The target is a VOC domain-containing protein from a Chloroflexota bacterium, and the sequence used here may be a single domain of it. Its binding site is a stretch of strands bordered by short helices and loops, mixing hydrophobic side chains with polar and charged ones.

Target sequence: MFKGIRGVFIRVADLEEATERYLRLFGGTLTQRHAFEDLGFDTSVITYDNGTYIELISPLDEEGPVARALRSRGEGLHQISFDNDDPRACVEHLRDSEVRLVNDPGRGEPVTQQIFVHPRDVNGVLVQVGNTPFD

Starting binder, a 68-residue minibinder with three helices: MLKFSVDYLVSLLITNEVPEAYDEELLDEQEELIKEFREKFEGSDDEKEVYKEFIKVFKKMDELVKEN

Backbone model:
Amino acid sequence: MFKGIRGVFIRVADLEEATERYLRLFGGTLTQRHAFEDLGFDTSVITYDNGTYIELISPLDEEGPVARALRSRGEGLHQISFDNDDPRACVEHLRDSEVRLVNDPGRGEPVTQQIFVHPRDVNGVLVQVGNTPFD
Amino acid sequence: MLKFSVDYLVSLLITNEVPEAYDEELLDEQEELIKEFREKFEGSDDEKEVYKEFIKVFKKMDELVKEN
Repeated sequence: MFKGIRGVFIRVADLEEATERYLRLFGGTLTQRHAFEDLGFDTSVITYDNGTYIELISPLDEEGPVARALRSRGEGLHQISFDNDDPRACVEHLRDSEVRLVNDPGRGEPVTQQIFVHPRDVNGVLVQVGNTPFD
Repeated sequence: MLKFSVDYLVSLLITNEVPEAYDEELLDEQEELIKEFREKFEGSDDEKEVYKEFIKVFKKMDELVKEN
């Protein structure tokens, strides 16, 4: 079942300043820096020795999804990823718990993709069910 | 790389707002748009076509949320 938080995503207005701030205040290692220029957002991933991560995301333009989220909600927590030992068992549990899942192929189908709990049912936070079977 | 990127991109299509108007019909429409994006992603090996489809689907998602 769920084993705790594997990582979090944080929306920020200025990626370079936030990346520097998080590294200075909390340490960790910057393990990934990637700009999705055609999609209008930028990313940093900071990893810690226990395998957990912080991903910072920021807009590169005013039209993309991160810009949209930043305008409507400001800076802050965007997504939580939970760690687990058995993604199929976690998905089955959630299906029985009367929450809306996203990207769910449905009962009887293999779970070959990442599944999320919709923010409607978890206080405005997108929740990733953790690792996919392909990880 | 593209297969792992599809679920990452899907996560960015989902709005993180909590509007009182989110009902099951709106959520079903979002799921259909996600399936549309995934089918295009899987049917293309051109990264720019995938990104173009992402933006198209994102705009549809954004319109659904704004209307409710």

All structures and binding effects described here are computed, and none has been measured.

At the start, the binder's first helix lies across the strands, with I14 against target V102, H118, P119 and L126. Its second helix meets target R100 through R120 at several points, and its third covers target L39, P65 and R68. Each design is made from the best so far, the incumbent, and compared with it.

The first design changes F to E at position 4 and F to Y at position 54, and is predicted to perform worse than the incumbent. Binder position 4, in the opening loop, goes from no stable contact to resting on target F134. In the third helix, F54 lies against target L39 and P65, whereas Y54 keeps only P65. The added hydroxyl may suit that nonpolar patch poorly, but either mutation could be responsible.

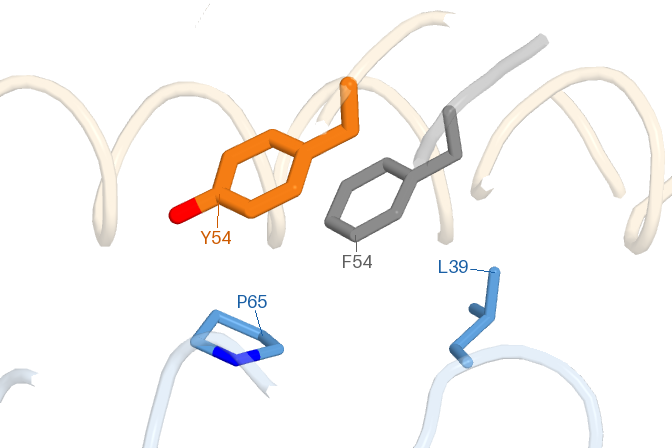
F to Y at position 54 beside target L39 and P65, with the old side chain in gray, the new one in orange and target residues in blue. Dashes in these pictures mark polar contacts in a single prediction; the text goes by what most predictions agree on, which may be fewer bonds.

In the model, Y to N at position 22 with R to Q at position 38 appears to leave the binder worse at binding. The ring of binder Y22, in the loop after the first helix, rests on target H118 and R120; the small asparagine only grazes R120. In the second helix, Q38 hydrogen-bonds to target N103 instead of Q113, while binder D7 and V10 lose N103. Lost ring packing is one plausible cost.

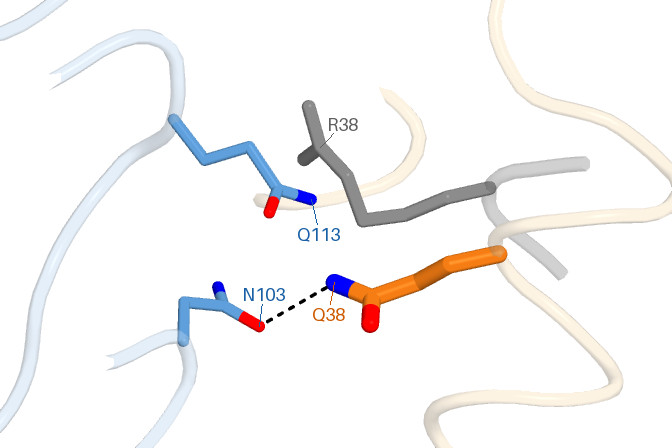
R to Q at position 38, with target N103 and Q113.

The modeled complex suggests that V to I at position 10 leaves binding about the same. Both side chains reach from the first helix to target N103, so the extra carbon finds no new partner. Binder R38 moves its hydrogen bond from target Q113 to N103. The incumbent stays.

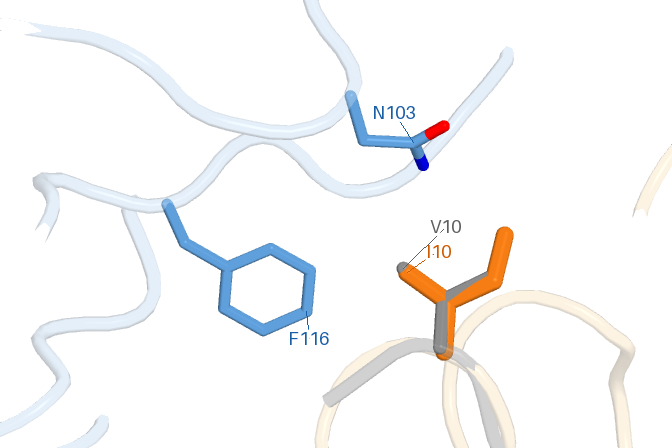
V to I at position 10, with target N103 and F116.

For L to I at position 2, the predicted outcome is essentially no change in affinity. Neither side chain makes a lasting contact from the binder's opening loop, which probably explains the indifference. This mutation is not kept.

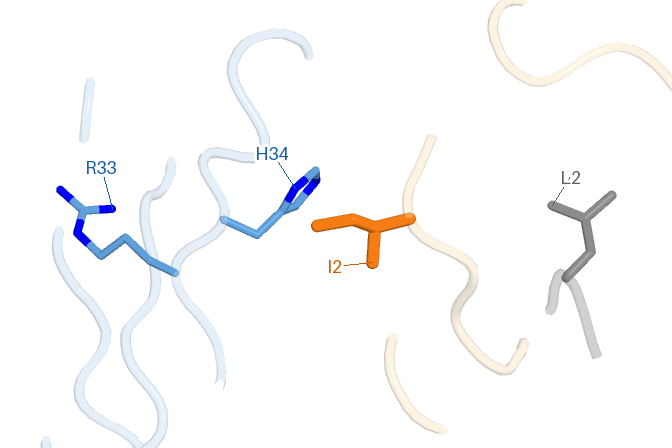
L to I at position 2 near target R33 and H34, with the old binder laid onto the new pose.

The design with Y to F at position 22 and E to M at position 31 is predicted to perform worse than the incumbent. Binder F22 has a backbone hydrogen bond to target R120 in place of the tyrosine's packing. In the second helix, E31 touches target V102 and hydrogen-bonds to the backbone of N103. Methionine keeps the V102 contact but cannot stand in for the carboxylate. Binder Y8 also loses target F9, F36 and E55, so the cost may be spread around.

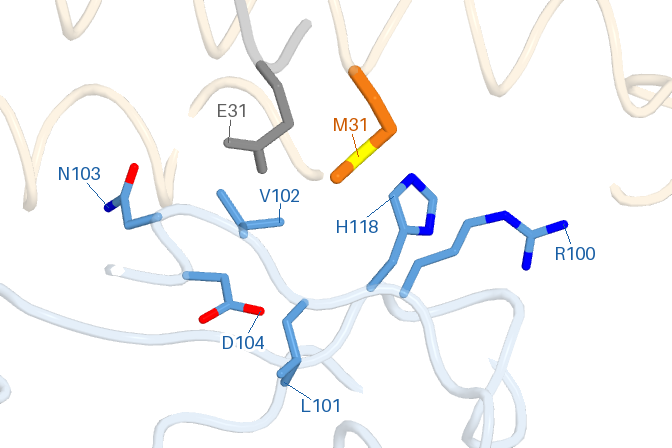
E to M at position 31, with target R100, V102 and N103.

Changing L to V at position 12 and F to M at position 54 appears, in the model, to weaken binding. Binder L12, in the first helix, touches target F41, while the shorter valine meets P65 instead. M54 keeps target P65 and gives up L39, as tyrosine did. Binder E47 also comes close to the like-charged target D38. Poorer hydrophobic coverage is a reasonable reading, though the two mutations are not separated.

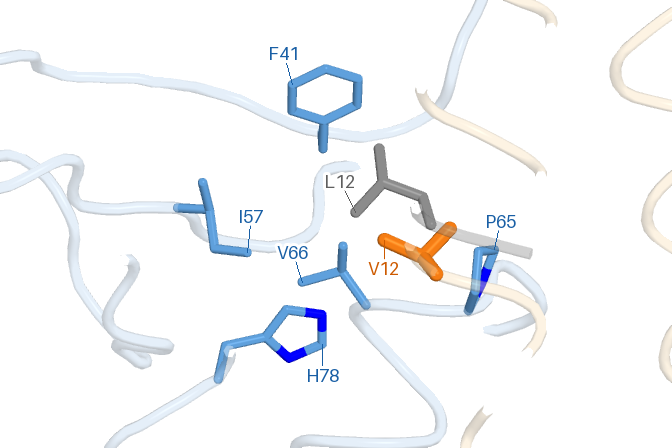
L to V at position 12, with target F41, P65 and V66.

The modeled complex suggests that I to E at position 14 with I to V at position 55 loosens binding. Binder I14 sits among target V102, H118, P119 and L126; glutamate barely reaches L126, and the pose shifts. V55, in the third helix, still touches target L39 and adds D38. The likelier culprit is the charge at position 14, since burying a carboxylate in a largely nonpolar patch is costly.

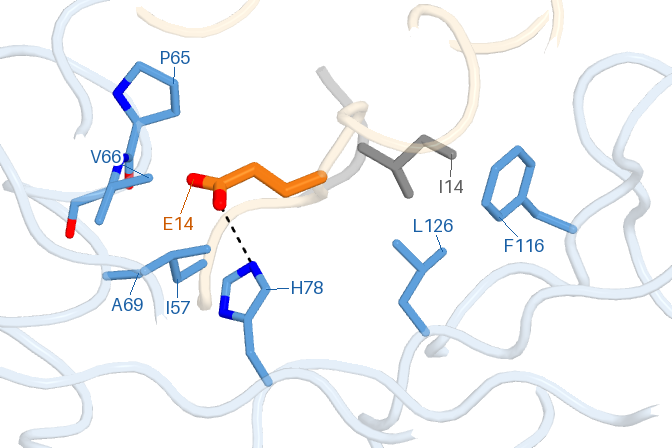
I to E at position 14, with target residues including H78, F116 and L126.

Next come Y to F at position 22 and L to V at position 27, with a predicted loss of affinity. Binder F22 only brushes target R120. V27, in the second helix, still meets target R100 and H118 but lacks the leucine's contact with R120 and its backbone hydrogen bond to R100. Binder E31 gains a salt bridge to target R100 while losing the N103 backbone. Together the mutations seem to relax the hold on R120.

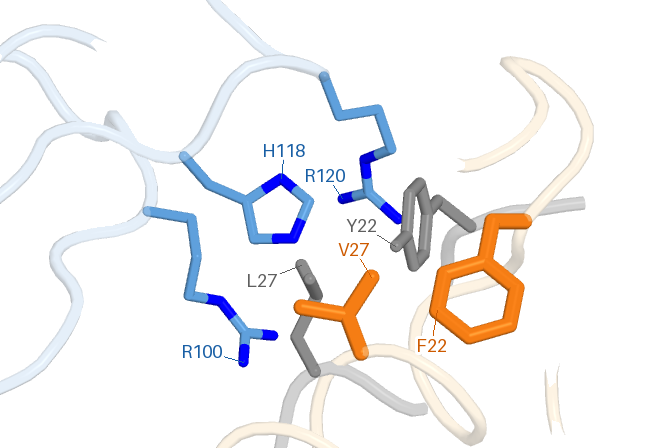
L to V at position 27 and Y to F at position 22, with target R100, H118 and R120.

The design with E to N at position 31 is predicted to perform worse than the incumbent. The shorter, neutral side chain hydrogen-bonds to the backbone of target L101 rather than N103 and no longer touches V102. Binder L27 also loses its backbone bond to target R100. This lone mutation suggests that polarity is not enough here, and that glutamate's reach or charge matters.

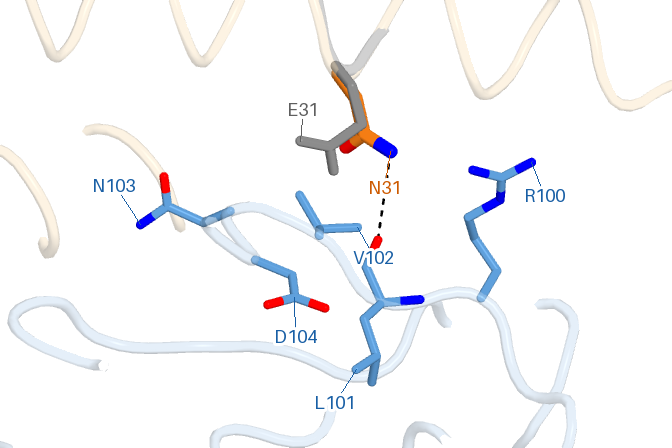
E to N at position 31, with target L101, V102 and N103.

In the model, L to E at position 27 with Q to N at position 30 leaves the binder far worse at binding. In the incumbent, binder L27 lies against target R100, H118 and R120, and Q30 hydrogen-bonds to H118. The new design cannot be placed reliably, so its contacts offer no explanation. An acid near two arginines might look attractive, but it removes leucine's nonpolar surface, and asparagine shortens the neighboring side chain.

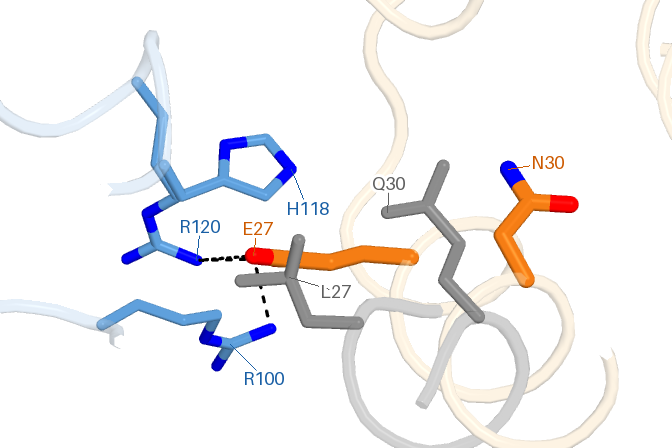
L to E at position 27 and Q to N at position 30, with target R100, H118 and R120.

The modeled complex suggests that D to N at position 7 with V to I at position 10 tightens binding greatly. Binder D7, in the first helix, hydrogen-bonds to target N103 and the backbone of Q114. N7 only skims target T112, Q113, Q114 and P133, and I10 only skims N103. The pose shifts, bringing binder L12 onto target F36, I14 onto N103 and T15 onto F9, while binder Y8 leaves target F9 and E55.

Since I10 alone made little difference, the gain points to N7, by itself or in concert with I10. Removing the charge and its hydrogen bonds may free the helix to settle better. Both mutations carry forward in the new incumbent.

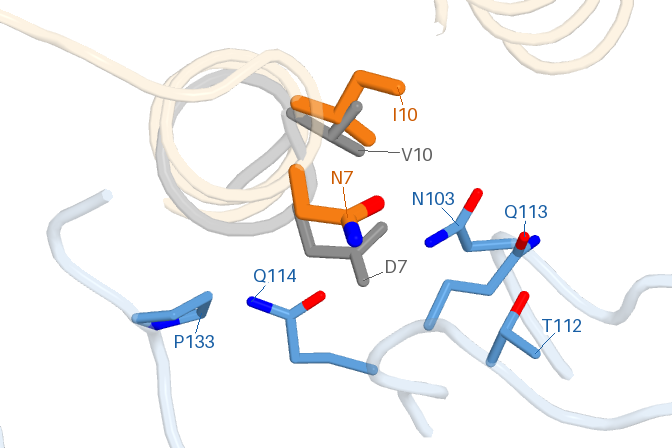
D to N at position 7 and V to I at position 10 near target N103, Q113 and Q114, with the old binder laid onto the new pose.

For L to N at position 2 with I to V at position 14, the predicted outcome is a large loss of affinity. Binder position 2 gives up only a glancing contact with target H34. I14 now rests on target V102, N103, F116 and L126, whereas valine meets V102, H118, P119 and L126, the partners this position had at the start. The pose shifts, and the binder's L12 and T15 lose target F36 and F9. Isoleucine's bulk may help hold the newer arrangement, although it is not tested alone.

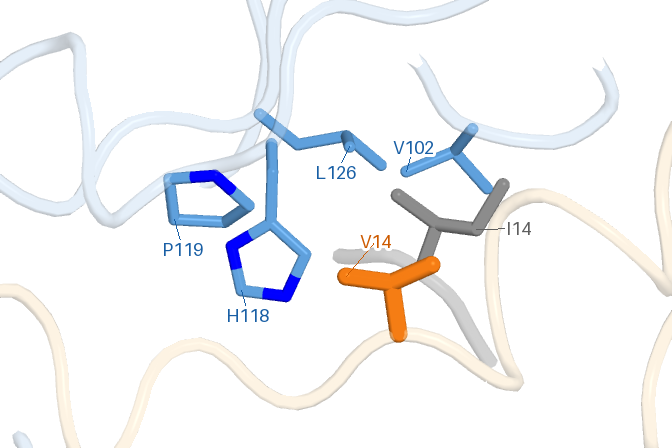
I to V at position 14 with target V102, H118, P119 and L126, the old binder laid onto the new pose.

The design with S to T at position 5 and T to R at position 15 is predicted to perform better than the incumbent. Binder position 5 loses faint contacts with target P133 and D135. In the first helix, R15 keeps threonine's contacts with target F9, H78 and Q79, and adds packing against L126 and a hydrogen bond to Q128. Arginine's long stem and polar tip suit this mixed surface, making it the likelier contributor. Both mutations join the incumbent.

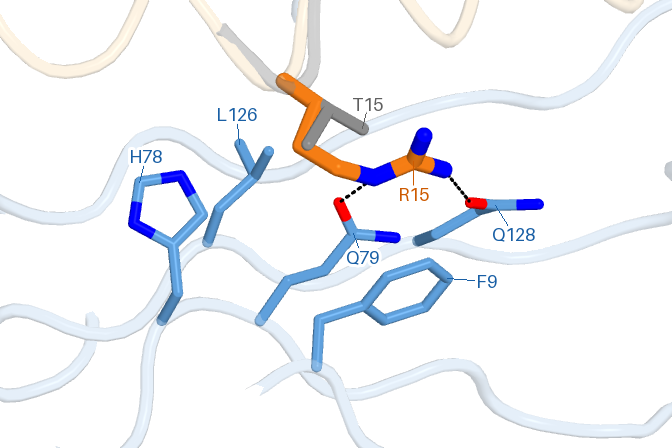
T to R at position 15, with target F9, H78, Q79, L126 and Q128.

In the model, P to S at position 19 with E to W at position 31 appears to leave binding far weaker. Binder P19, late in the first helix, lies against target P119 and L126; serine touches H78 instead. W31 rests on target V102 and N103 but has neither glutamate's salt bridge to R100 nor its bond to the N103 backbone. Binder I14 also loses target V102 and L126. Both sites give up useful chemistry, and their shares are unclear.

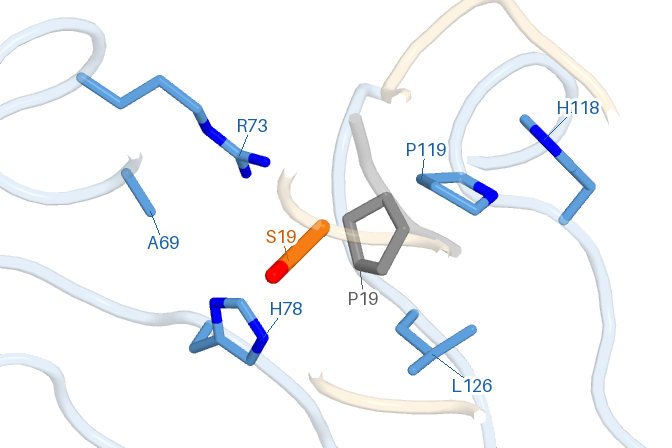
P to S at position 19, with target H78, P119 and L126.

The modeled complex suggests that L to M at position 9 loosens binding. Neither side chain, in the binder's first helix, has a stable target contact, so direct contacts do not explain the result. The effect may be indirect, as binder R15 trades its hydrogen bonds to target Q79 and Q128 for a salt bridge with target E55.

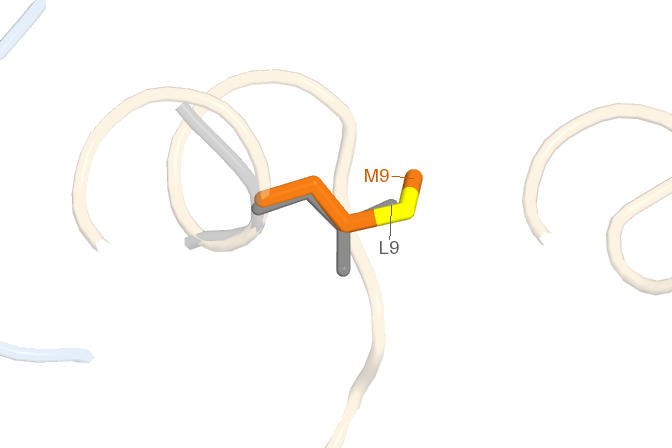
L to M at position 9, with no target residue close enough to be drawn.

With E to L at position 31, the prediction is a large loss of affinity. Leucine only brushes target R100, V102 and N103, losing the salt bridge and the hydrogen bond to the backbone. Binder R15 again turns toward target E55 and loses Q128. Along with the methionine, asparagine and tryptophan designs, this suggests that the site wants a long acidic side chain.

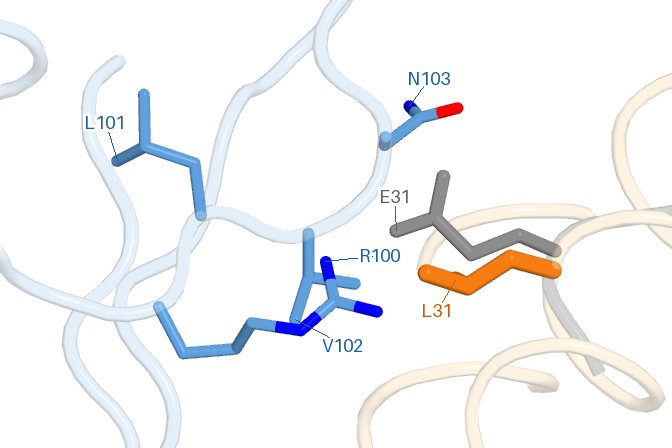
E to L at position 31, with target R100, L101, V102 and N103.

The design with E to F at position 17 is predicted to perform better than the incumbent. Binder E17, in the first helix, touches target P65 and forms a salt bridge with R68; phenylalanine keeps only P65. Elsewhere, binder V18 gains target H118, E24 packs against target R100, and K66 hydrogen-bonds to the backbone of target E63. An aromatic ring against proline may be worth more than an exposed ion pair, though the other gains could contribute. The mutation is kept.

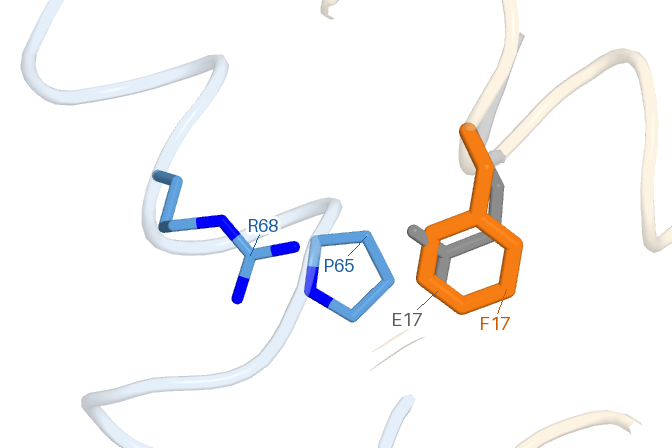
E to F at position 17, with target P65 and R68.

That design is the best overall and is predicted to bind far better than the start, with a confidently modeled interface. It carries T5, N7, I10, R15 and F17.

Final sequence: MLKFTVNYLISLLIRNFVPEAYDEELLDEQEELIKEFREKFEGSDDEKEVYKEFIKVFKKMDELVKEN

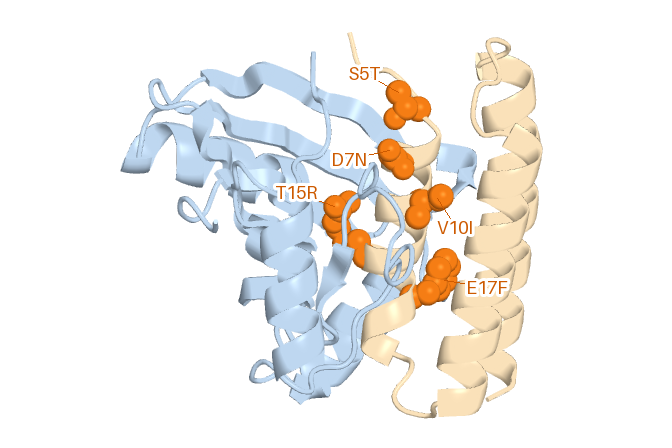
The whole final complex, with the target in pale blue, the binder in pale orange and the side chains that differ from the start as orange spheres.

The predictions favor a binder whose first helix carries the center of the interface. It does best with neutral asparagine at position 7, isoleucine at 14 against target V102, F116 and L126, arginine at 15 reaching target Q79 and Q128, and phenylalanine at 17 on target P65. The clearest requirement is glutamate at binder position 31, between target R100 and the N103 backbone.

On the weaker evidence of paired mutations, the predictions also favor keeping binder Y22, L27 and Q30 near target H118 and R120, binder P19 on target P119, and binder L12 and F54 on the hydrophobic patch around target F36, L39 and F41. They argue against acids at positions 14 and 27, smaller side chains at those packing sites, and neutral replacements for E31. Conservative swaps at positions 2 and 10 are tolerated in the starting pose, but position 9 shows that a residue can affect predicted binding without touching the target.